# Nanobody substitutions against ribonuclease VapC

The target is ribonuclease VapC from Pseudomonadota: MRYVDTSVLLAYLTPEAGSLAAETFMVSSGEPLAISSWTEVELLSALGVKIRTRQLSKVSAHDVVDTYSRIVSPHLHRIDVDDADHRQAVILLEGWRTTLRASDGLHLAIAAAHEATVFTFDRGMASAGAMLGIPVQLLA

The starting nanobody, numbered sequentially along its chain, is: QVQLQESGGGLVQPGGSLRLSCAASGDISNAVYMGWYRQSPGKQRELVATILRSGIPIHVYSVKGRFTISRENAKNAWYLQMNSLKPEDTGVYYCHAYFSDGTESWGQGTQVTVSS

Computed backbone of the complex, before any changes:
């Protein structure tokens, strides 16, 4: 199972430097692509940031949401987040050996519980995965 | 309501190319996304490619690198360039548009047949 980090999903749905790499990954053959309910929350939050920083109009953000729900998400395995995932994220952050933020710790906890490899543009998440023994692949 | 008409289908040998066109009866600049679906014999209609209002294309795995979707808002049209065609690409191809008011439009379909 391939767990798609929000950074990759955002680059797939909006114009970014990584958009070509994101498309290449999202359409590649292999194990099923997955996201979580946490990923969807972060997607909406990131669209809000793009609106406030004038990178995206509100109309275009609604277009992204419609496209995600009608075209993209039907082909993704959607993982529900539960309290066990939150407890595991606390364990992963304990000891302060990584630069993980809470949101990234939750992604790693979910992916580990489903034996998934995380795919991300975030170098900090990739480094944390290596240190914690959780498979994380950095996309370039 | 916007009406859609496909053209450019036909019979082609494996490895050949076709270009499908979809002509709309009205302005497509407000389409949220527009695309191409296909229905192979004995199968359900499936997405082939779509293009967002922003211009970002989405292609399914089986056509990635062989097919290219594009749009021309000034002509109320979008296109599917199909290269390196395979027998499994045989089917009826439908153009489709989804608009911001929640309405959708479908074309009548154009036949694509890939055989030696």
């Amino acid at each position: 199972m391939r767990y798609v980090d929000t950074s990759v999903l955002l680059a797939y749905l909006t114009p970014e430097a990584g958009s070509l790499a994101a498309e290449t990954f999202m359409v590649s053959s292999g194990e099923p692509l997955a996201i979580s309910s946490w990923t969807e929350v972060e997607l909406l939050s990131a669209l809000g940031v793009k609106i406030r920083t004038r990178q995206l109009s509100k109309v275009s953000a609604h277009d992204v949401v419609d496209t995600y729900s009608r075209i993209v998400s039907p082909h993704l395995h959607r993982i529900d987040v539960d309290d066990a995932d939150h407890r595991q994220a606390v364990i992963l952050l304990e000891g302060w050996r990584t630069t993980l933020r809470a949101s990234d710790g939750l992604h790693l906890a979910i992916a580990a519980a489903h034996e998934a490899t995380v795919f991300t543009f975030d170098r900090g998440m990739a480094s944390a995965g290596a240190m914690l023994g959780i498979p994380v692949q950095l996309l370039a | 309501q916007v009406q859609l008409q496909e053209s450019g289908g036909g019979l082609v040998q494996p490895g050949g190319s076709l270009r499908l066109s979809c002509a709309a009866s009205g302005d497509i600049s407000n389409a949220v996304y527009m695309g191409w679906y296909r229905q192979s014999p004995g199968k359900q209609r499936e997405l082939v490619a779509t293009i967002l209002r922003s211009g970002i294309p989405i292609h399914v795995y089986s056509v990635k690198g062989r097919f290219t979707i594009s749009r021309e808002n000034a002509k109320n049209a979008w296109y599917l360039q199909m290269n390196s065609l395979k027998p499994e690409d045989t089917g009826v191809y439908y153009c489709h548009a989804y608009f911001s008011d929640g309405t959708e439009s479908w074309g009548q379909g154009t036949q694509v047949t890939v055989s030696s």

All structures and binding outcomes here are computer predictions, not measurements.

## S54L

What does leucine do in place of CDR2's Ser54? The mutant is predicted to bind more tightly and becomes the template. The starting design has no reliable pose, whereas Leu54 now rests against target Leu56 and Ser60, probably supplying a hydrophobic anchor that serine cannot.

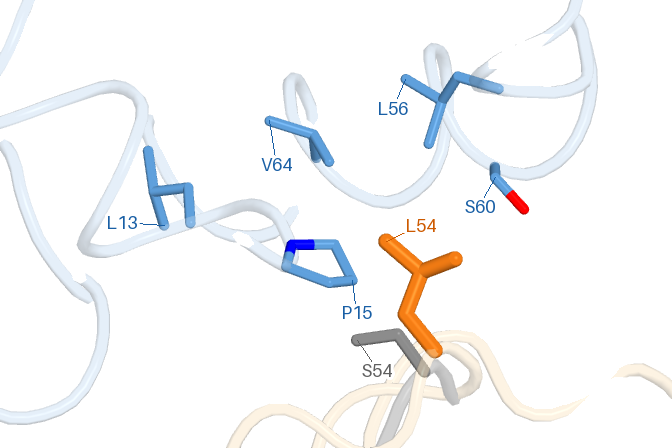
S54L near target Leu56 and Ser60, with the old side chain gray, the new one orange and target residues blue. The close-ups each come from a single predicted structure, whose polar contacts are dashed; the text follows the consensus of the predictions, so the two can differ.

## I56T

How does threonine fare at position 56 of CDR2? It is predicted to be very harmful, so the template stands. Binder Ile56 lies against the target's Thr14–Pro15 loop, but the mutant has no dependable pose. A smaller, more polar side chain may cover that loop poorly.

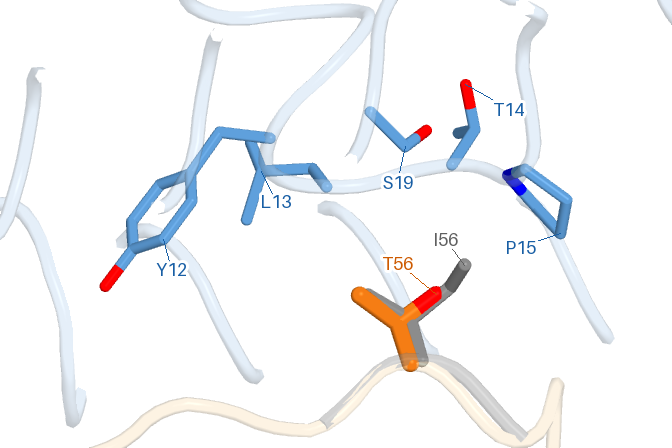
I56T beside target Leu13, Thr14 and Pro15.

## L54I + I56T + P57I

What if that threonine comes with two isoleucines in CDR2? The combination is predicted to be harmless, with no gain, and is not kept. Binder Thr56 now contacts target Leu13 and hydrogen-bonds to its backbone. Ile54 retains target Ser60 but loses Leu56, while Ile57, like the proline, only grazes target Glu23. Threonine's cost apparently depends on its neighbours.

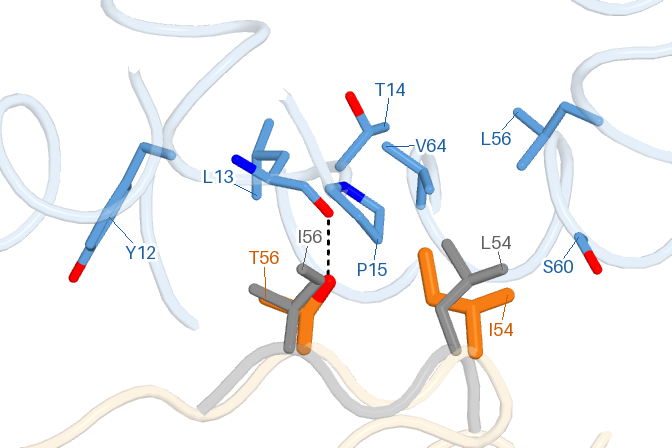
L54I and I56T near target Leu13, Pro15, Leu56 and Ser60.

## Y33M

Can methionine stand in for CDR1's Tyr33? This mutant is predicted to bind more weakly and is set aside. Tyrosine packs against the target helix at Thr67, Arg70 and Ile71, and hydrogen-bonds to Arg70. Methionine, with neither ring nor hydroxyl, keeps only Thr67 and Ile71, so losing the arginine is a likely cause.

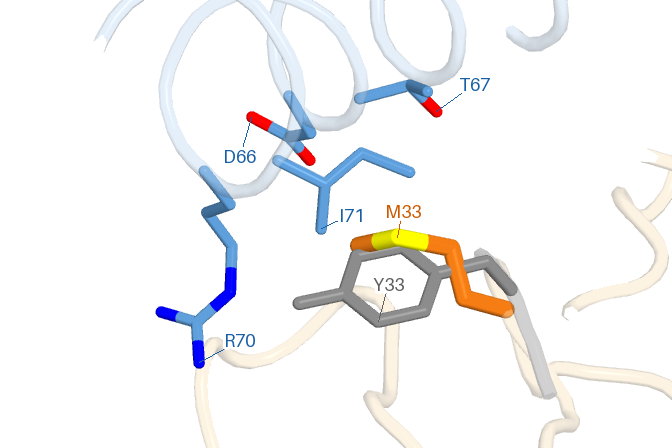
Y33M facing target Thr67, Arg70 and Ile71.

## R53L + Y98F

What follows from leucine at CDR2 position 53 and phenylalanine at CDR3 position 98? Much weaker binding is predicted, and both are dropped. In the template, Arg53 forms a salt bridge with target Asp63 and Tyr98 leans on target Arg70. The mutant has no trustworthy pose. Leucine cannot pair with a carboxylate, but either substitution could contribute.

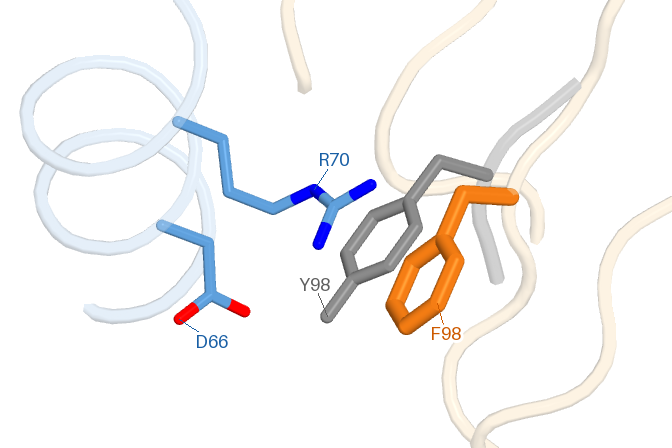
Y98F laid onto the template's pose, near target Asp66 and Arg70.

## I56V

And valine at binder position 56? It is predicted to be helpful and enters the template. Valine keeps isoleucine's contacts with target Thr14 and Pro15 and adds Leu13. Similar to threonine in shape but wholly nonpolar, it may let CDR2 settle better against this patch.

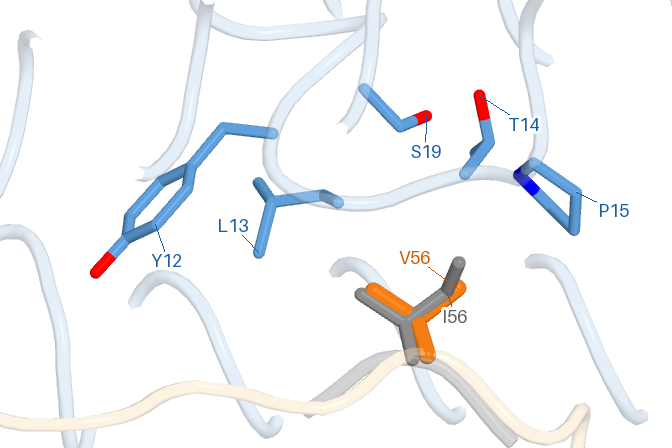
I56V beside target Leu13, Thr14 and Pro15.

## L52M + P57K

How do methionine and lysine suit these CDR2 sites? The mutant is predicted to bind more tightly, and both carry forward. Binder Leu52 touches target Thr67, while the longer, flexible Met52 also reaches Val64. Lys57 still only brushes target Glu23, which loses its bonds to binder His59 and Lys64. Broader packing is a plausible explanation, though the two substitutions are not separated.

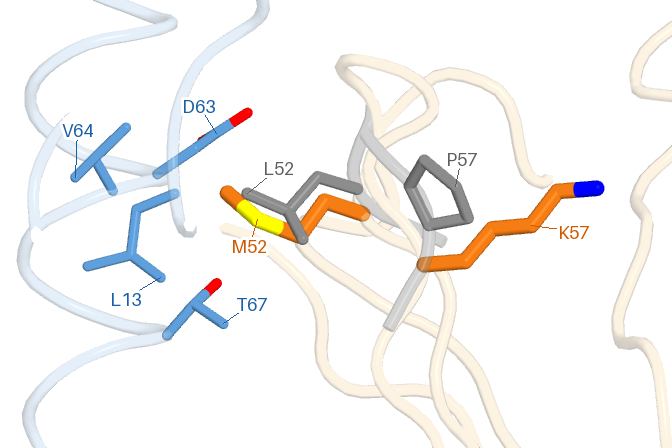
L52M + P57K, with target Leu13, Asp63, Val64 and Thr67.

## V56M + D101S

What about methionine at CDR2 position 56 with serine at CDR3 position 101? The pair is predicted to be helpful and joins the template. Met56 meets the same target residues as valine, Leu13, Thr14 and Pro15, and neither Asp101 nor Ser101 steadily touches the target. The contacts do not explain this gain.

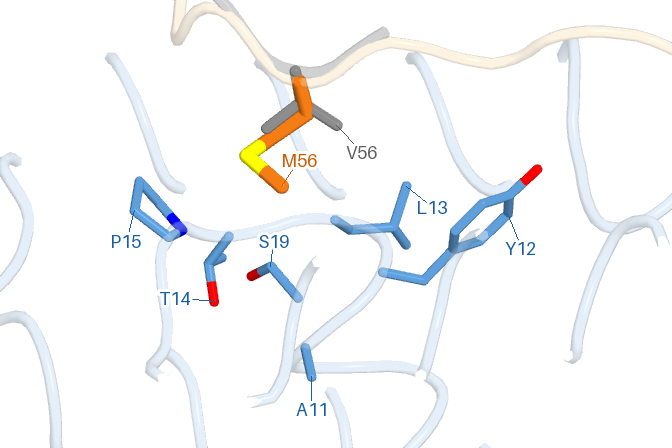
V56M alongside target Leu13, Thr14 and Pro15.

## M52L + L54S

What happens when two CDR2 positions return to their starting residues? The mutant is predicted to bind much more weakly, and the template is unchanged. Leu52 holds target Thr67 but gives up Val64. Binder Leu54, which in this template covers target Thr14, Pro15 and Leu56, becomes a serine with no lasting contact. Binder Ile58 also leaves target Ile71. A few contacts appear elsewhere, but they seem not to offset the lost hydrophobic packing.

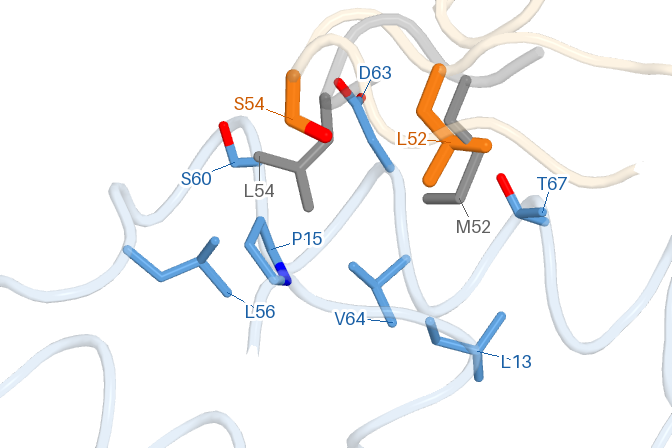
M52L + L54S near target Pro15, Leu56, Val64 and Thr67.

## Y33A + L54D

Where do alanine in CDR1 and aspartate in CDR2 lead? They are predicted to be very harmful together and are discarded. No reliable pose remains. Ala33 lacks the ring and hydroxyl that engage the target helix around Arg70, and Asp54 would bring a charge to the largely nonpolar patch at target Pro15 and Leu56. Either could be costly.

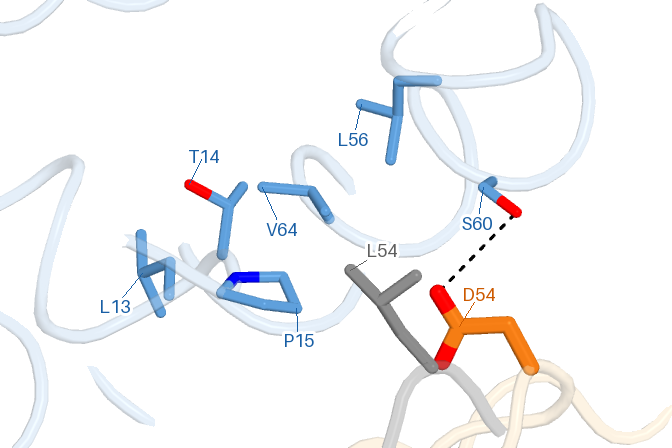
L54D near target Thr14, Pro15 and Leu56.

## Y98W + E104R

How does CDR3 respond to a larger ring and a reversed charge? Binding is predicted to be far weaker, so neither is adopted. The template's Tyr98 lies against target Asp66 and Arg70, and its Glu104 forms a salt bridge with that arginine. The mutant cannot be placed with confidence. Arg104 may repel target Arg70, and tryptophan may crowd the site.

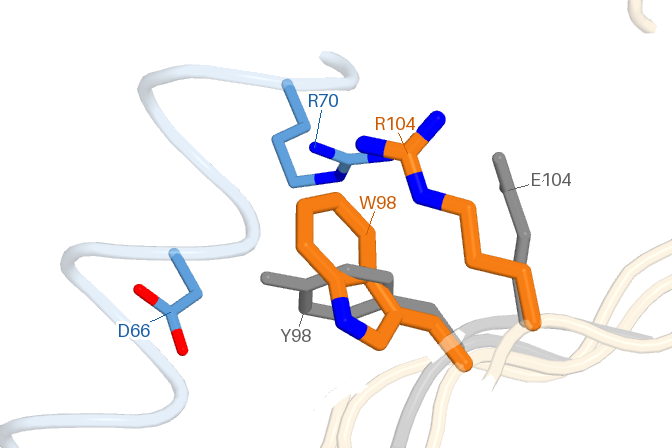
Y98W + E104R laid onto the template's pose, beside target Asp66 and Arg70.

## Y98F

What does phenylalanine at CDR3 position 98 do alone? It is predicted to be harmful, and tyrosine stays. Both rings rest on target Asp66 and Arg70, so the contacts offer no clear reason. The hydroxyl may simply suit these charged surroundings.

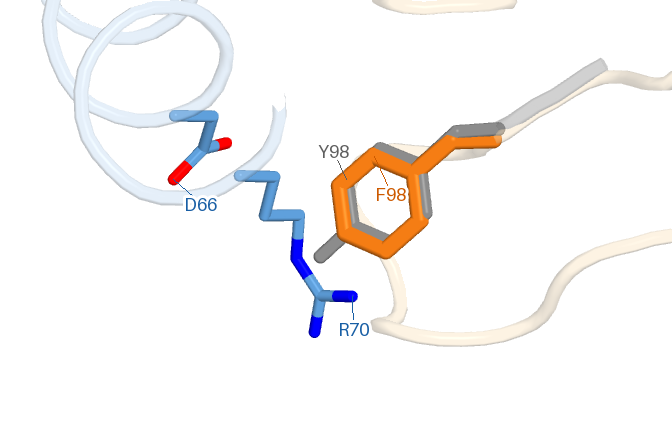
Y98F against target Asp66 and Arg70.

## Y33S + E104D

Can shorter side chains serve at CDR1 position 33 and CDR3 position 104? The mutant is predicted to bind more weakly and is not retained. Ser33 still hydrogen-bonds to target Arg70 but loses tyrosine's packing on Thr67, Arg70 and Ile71. Binder Asp104, one carbon shorter than glutamate, loses the salt bridge to Arg70. Size appears to matter alongside polarity and charge.

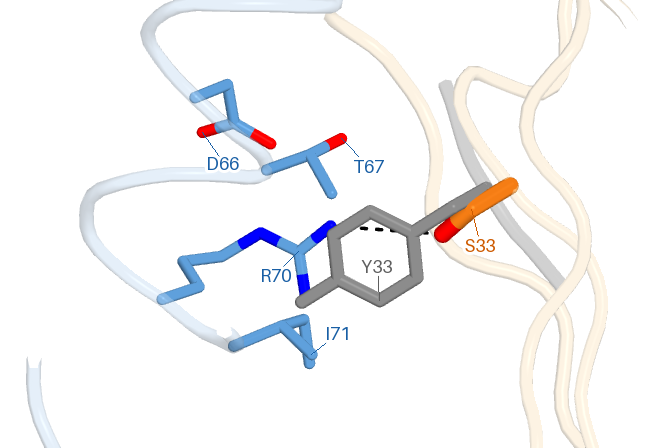
Y33S facing target Thr67, Arg70 and Ile71.

## R53N + F99W + S100R

What comes of asparagine in CDR2 with tryptophan and arginine in CDR3? Tighter binding is predicted, and this mutant becomes the template. Asn53 gives up arginine's salt bridge to target Asp63, barely reaching it. Binder Arg100, replacing a serine with no stable contact, takes over that bridge and also packs against target Val59. Trp99, like the phenylalanine, makes no steady contact. Approaching Asp63 from CDR3 may be the advantage, though no substitution is isolated.

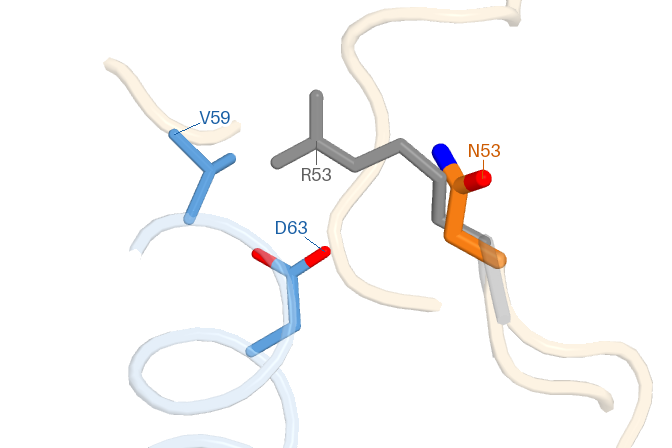
R53N near target Val59 and Asp63.

## L54Y

How does tyrosine compare with CDR2's Leu54? It is predicted to be very harmful, so leucine remains. Leucine contacts target Leu56 and Ser60. Tyrosine loses Leu56 but touches Pro15, Ser60 and Val64 and hydrogen-bonds to the target's Leu13 backbone. Farther away, binder His59 gains a hydrogen bond to target Glu23, but binder Ile58, Tyr61 and Lys64 lose their packing on target Ile71, Ser29 and Val27, respectively. The bulky ring may shift the whole nanobody.

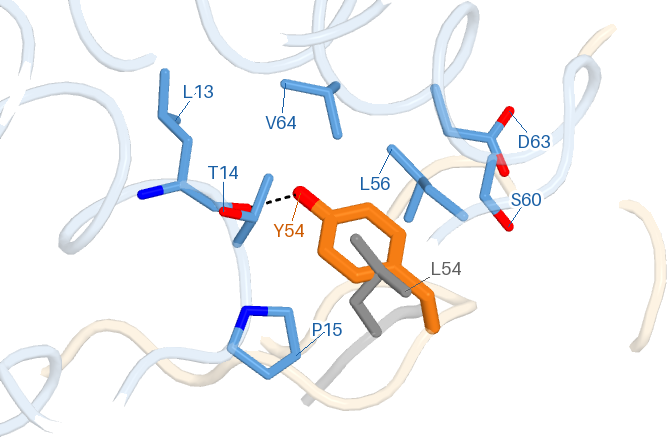
L54Y among target Leu13, Pro15, Leu56, Ser60 and Val64.

## Y33M + R100K

What about methionine in CDR1 together with lysine in CDR3? This mutant is predicted to bind much more weakly and is left behind. It has no dependable pose. Met33 cannot reproduce tyrosine's hydrogen bond to target Arg70, and was already unfavorable in an earlier template. Lys100 keeps the positive charge but may engage target Asp63 and Val59 less well than arginine.

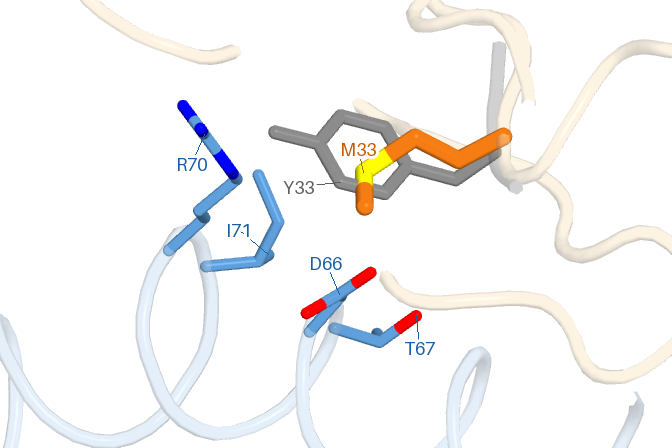
Y33M near target Thr67, Arg70 and Ile71.

## What VapC wants from a binder

The best design carries L52M + R53N + S54L + I56M + P57K + F99W + S100R + D101S. It has a confident modelled interface and is predicted to bind much more tightly than the start.

Its sequence is: QVQLQESGGGLVQPGGSLRLSCAASGDISNAVYMGWYRQSPGKQRELVATIMNLGMKIHVYSVKGRFTISRENAKNAWYLQMNSLKPEDTGVYYCHAYWRSGTESWGQGTQVTVSS

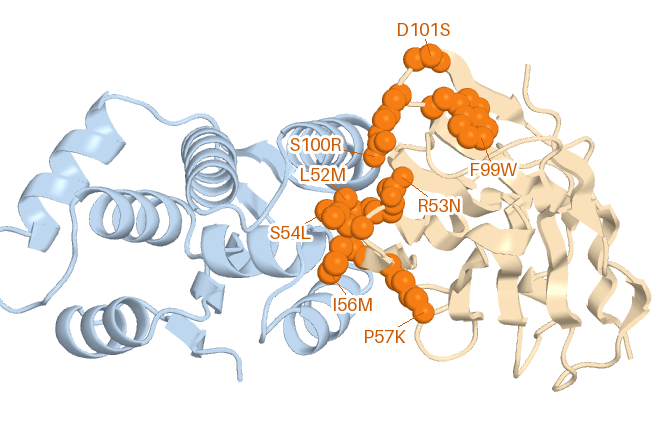
The final complex, with VapC pale blue, the nanobody pale orange and side chains that differ from the start as orange spheres.

The predictions favor a hydrophobic CDR2. Binder Met52 lies on target Leu13, Val64 and Thr67, Leu54 on target Leu56 and Ser60, Met56 on target Leu13 through Pro15, and Ile58 on target Tyr12 and Ile71. Framework Tyr61 and Lys64, never varied here, extend the interface over target Val27 through Gly30.

Along the target's charged helix, they favor tyrosines at binder positions 33 and 98, a glutamate at 104 to reach target Arg70, and an arginine paired with target Asp63, here from binder position 100.

They disfavor serine, aspartate or a bulky ring at binder position 54, threonine as a lone substitution at 56, replacing Tyr33 or Tyr98, and shortening Glu104 or reversing its charge, although several of these appear only in combination. New local contacts seem most useful when the rest of the interface stays seated.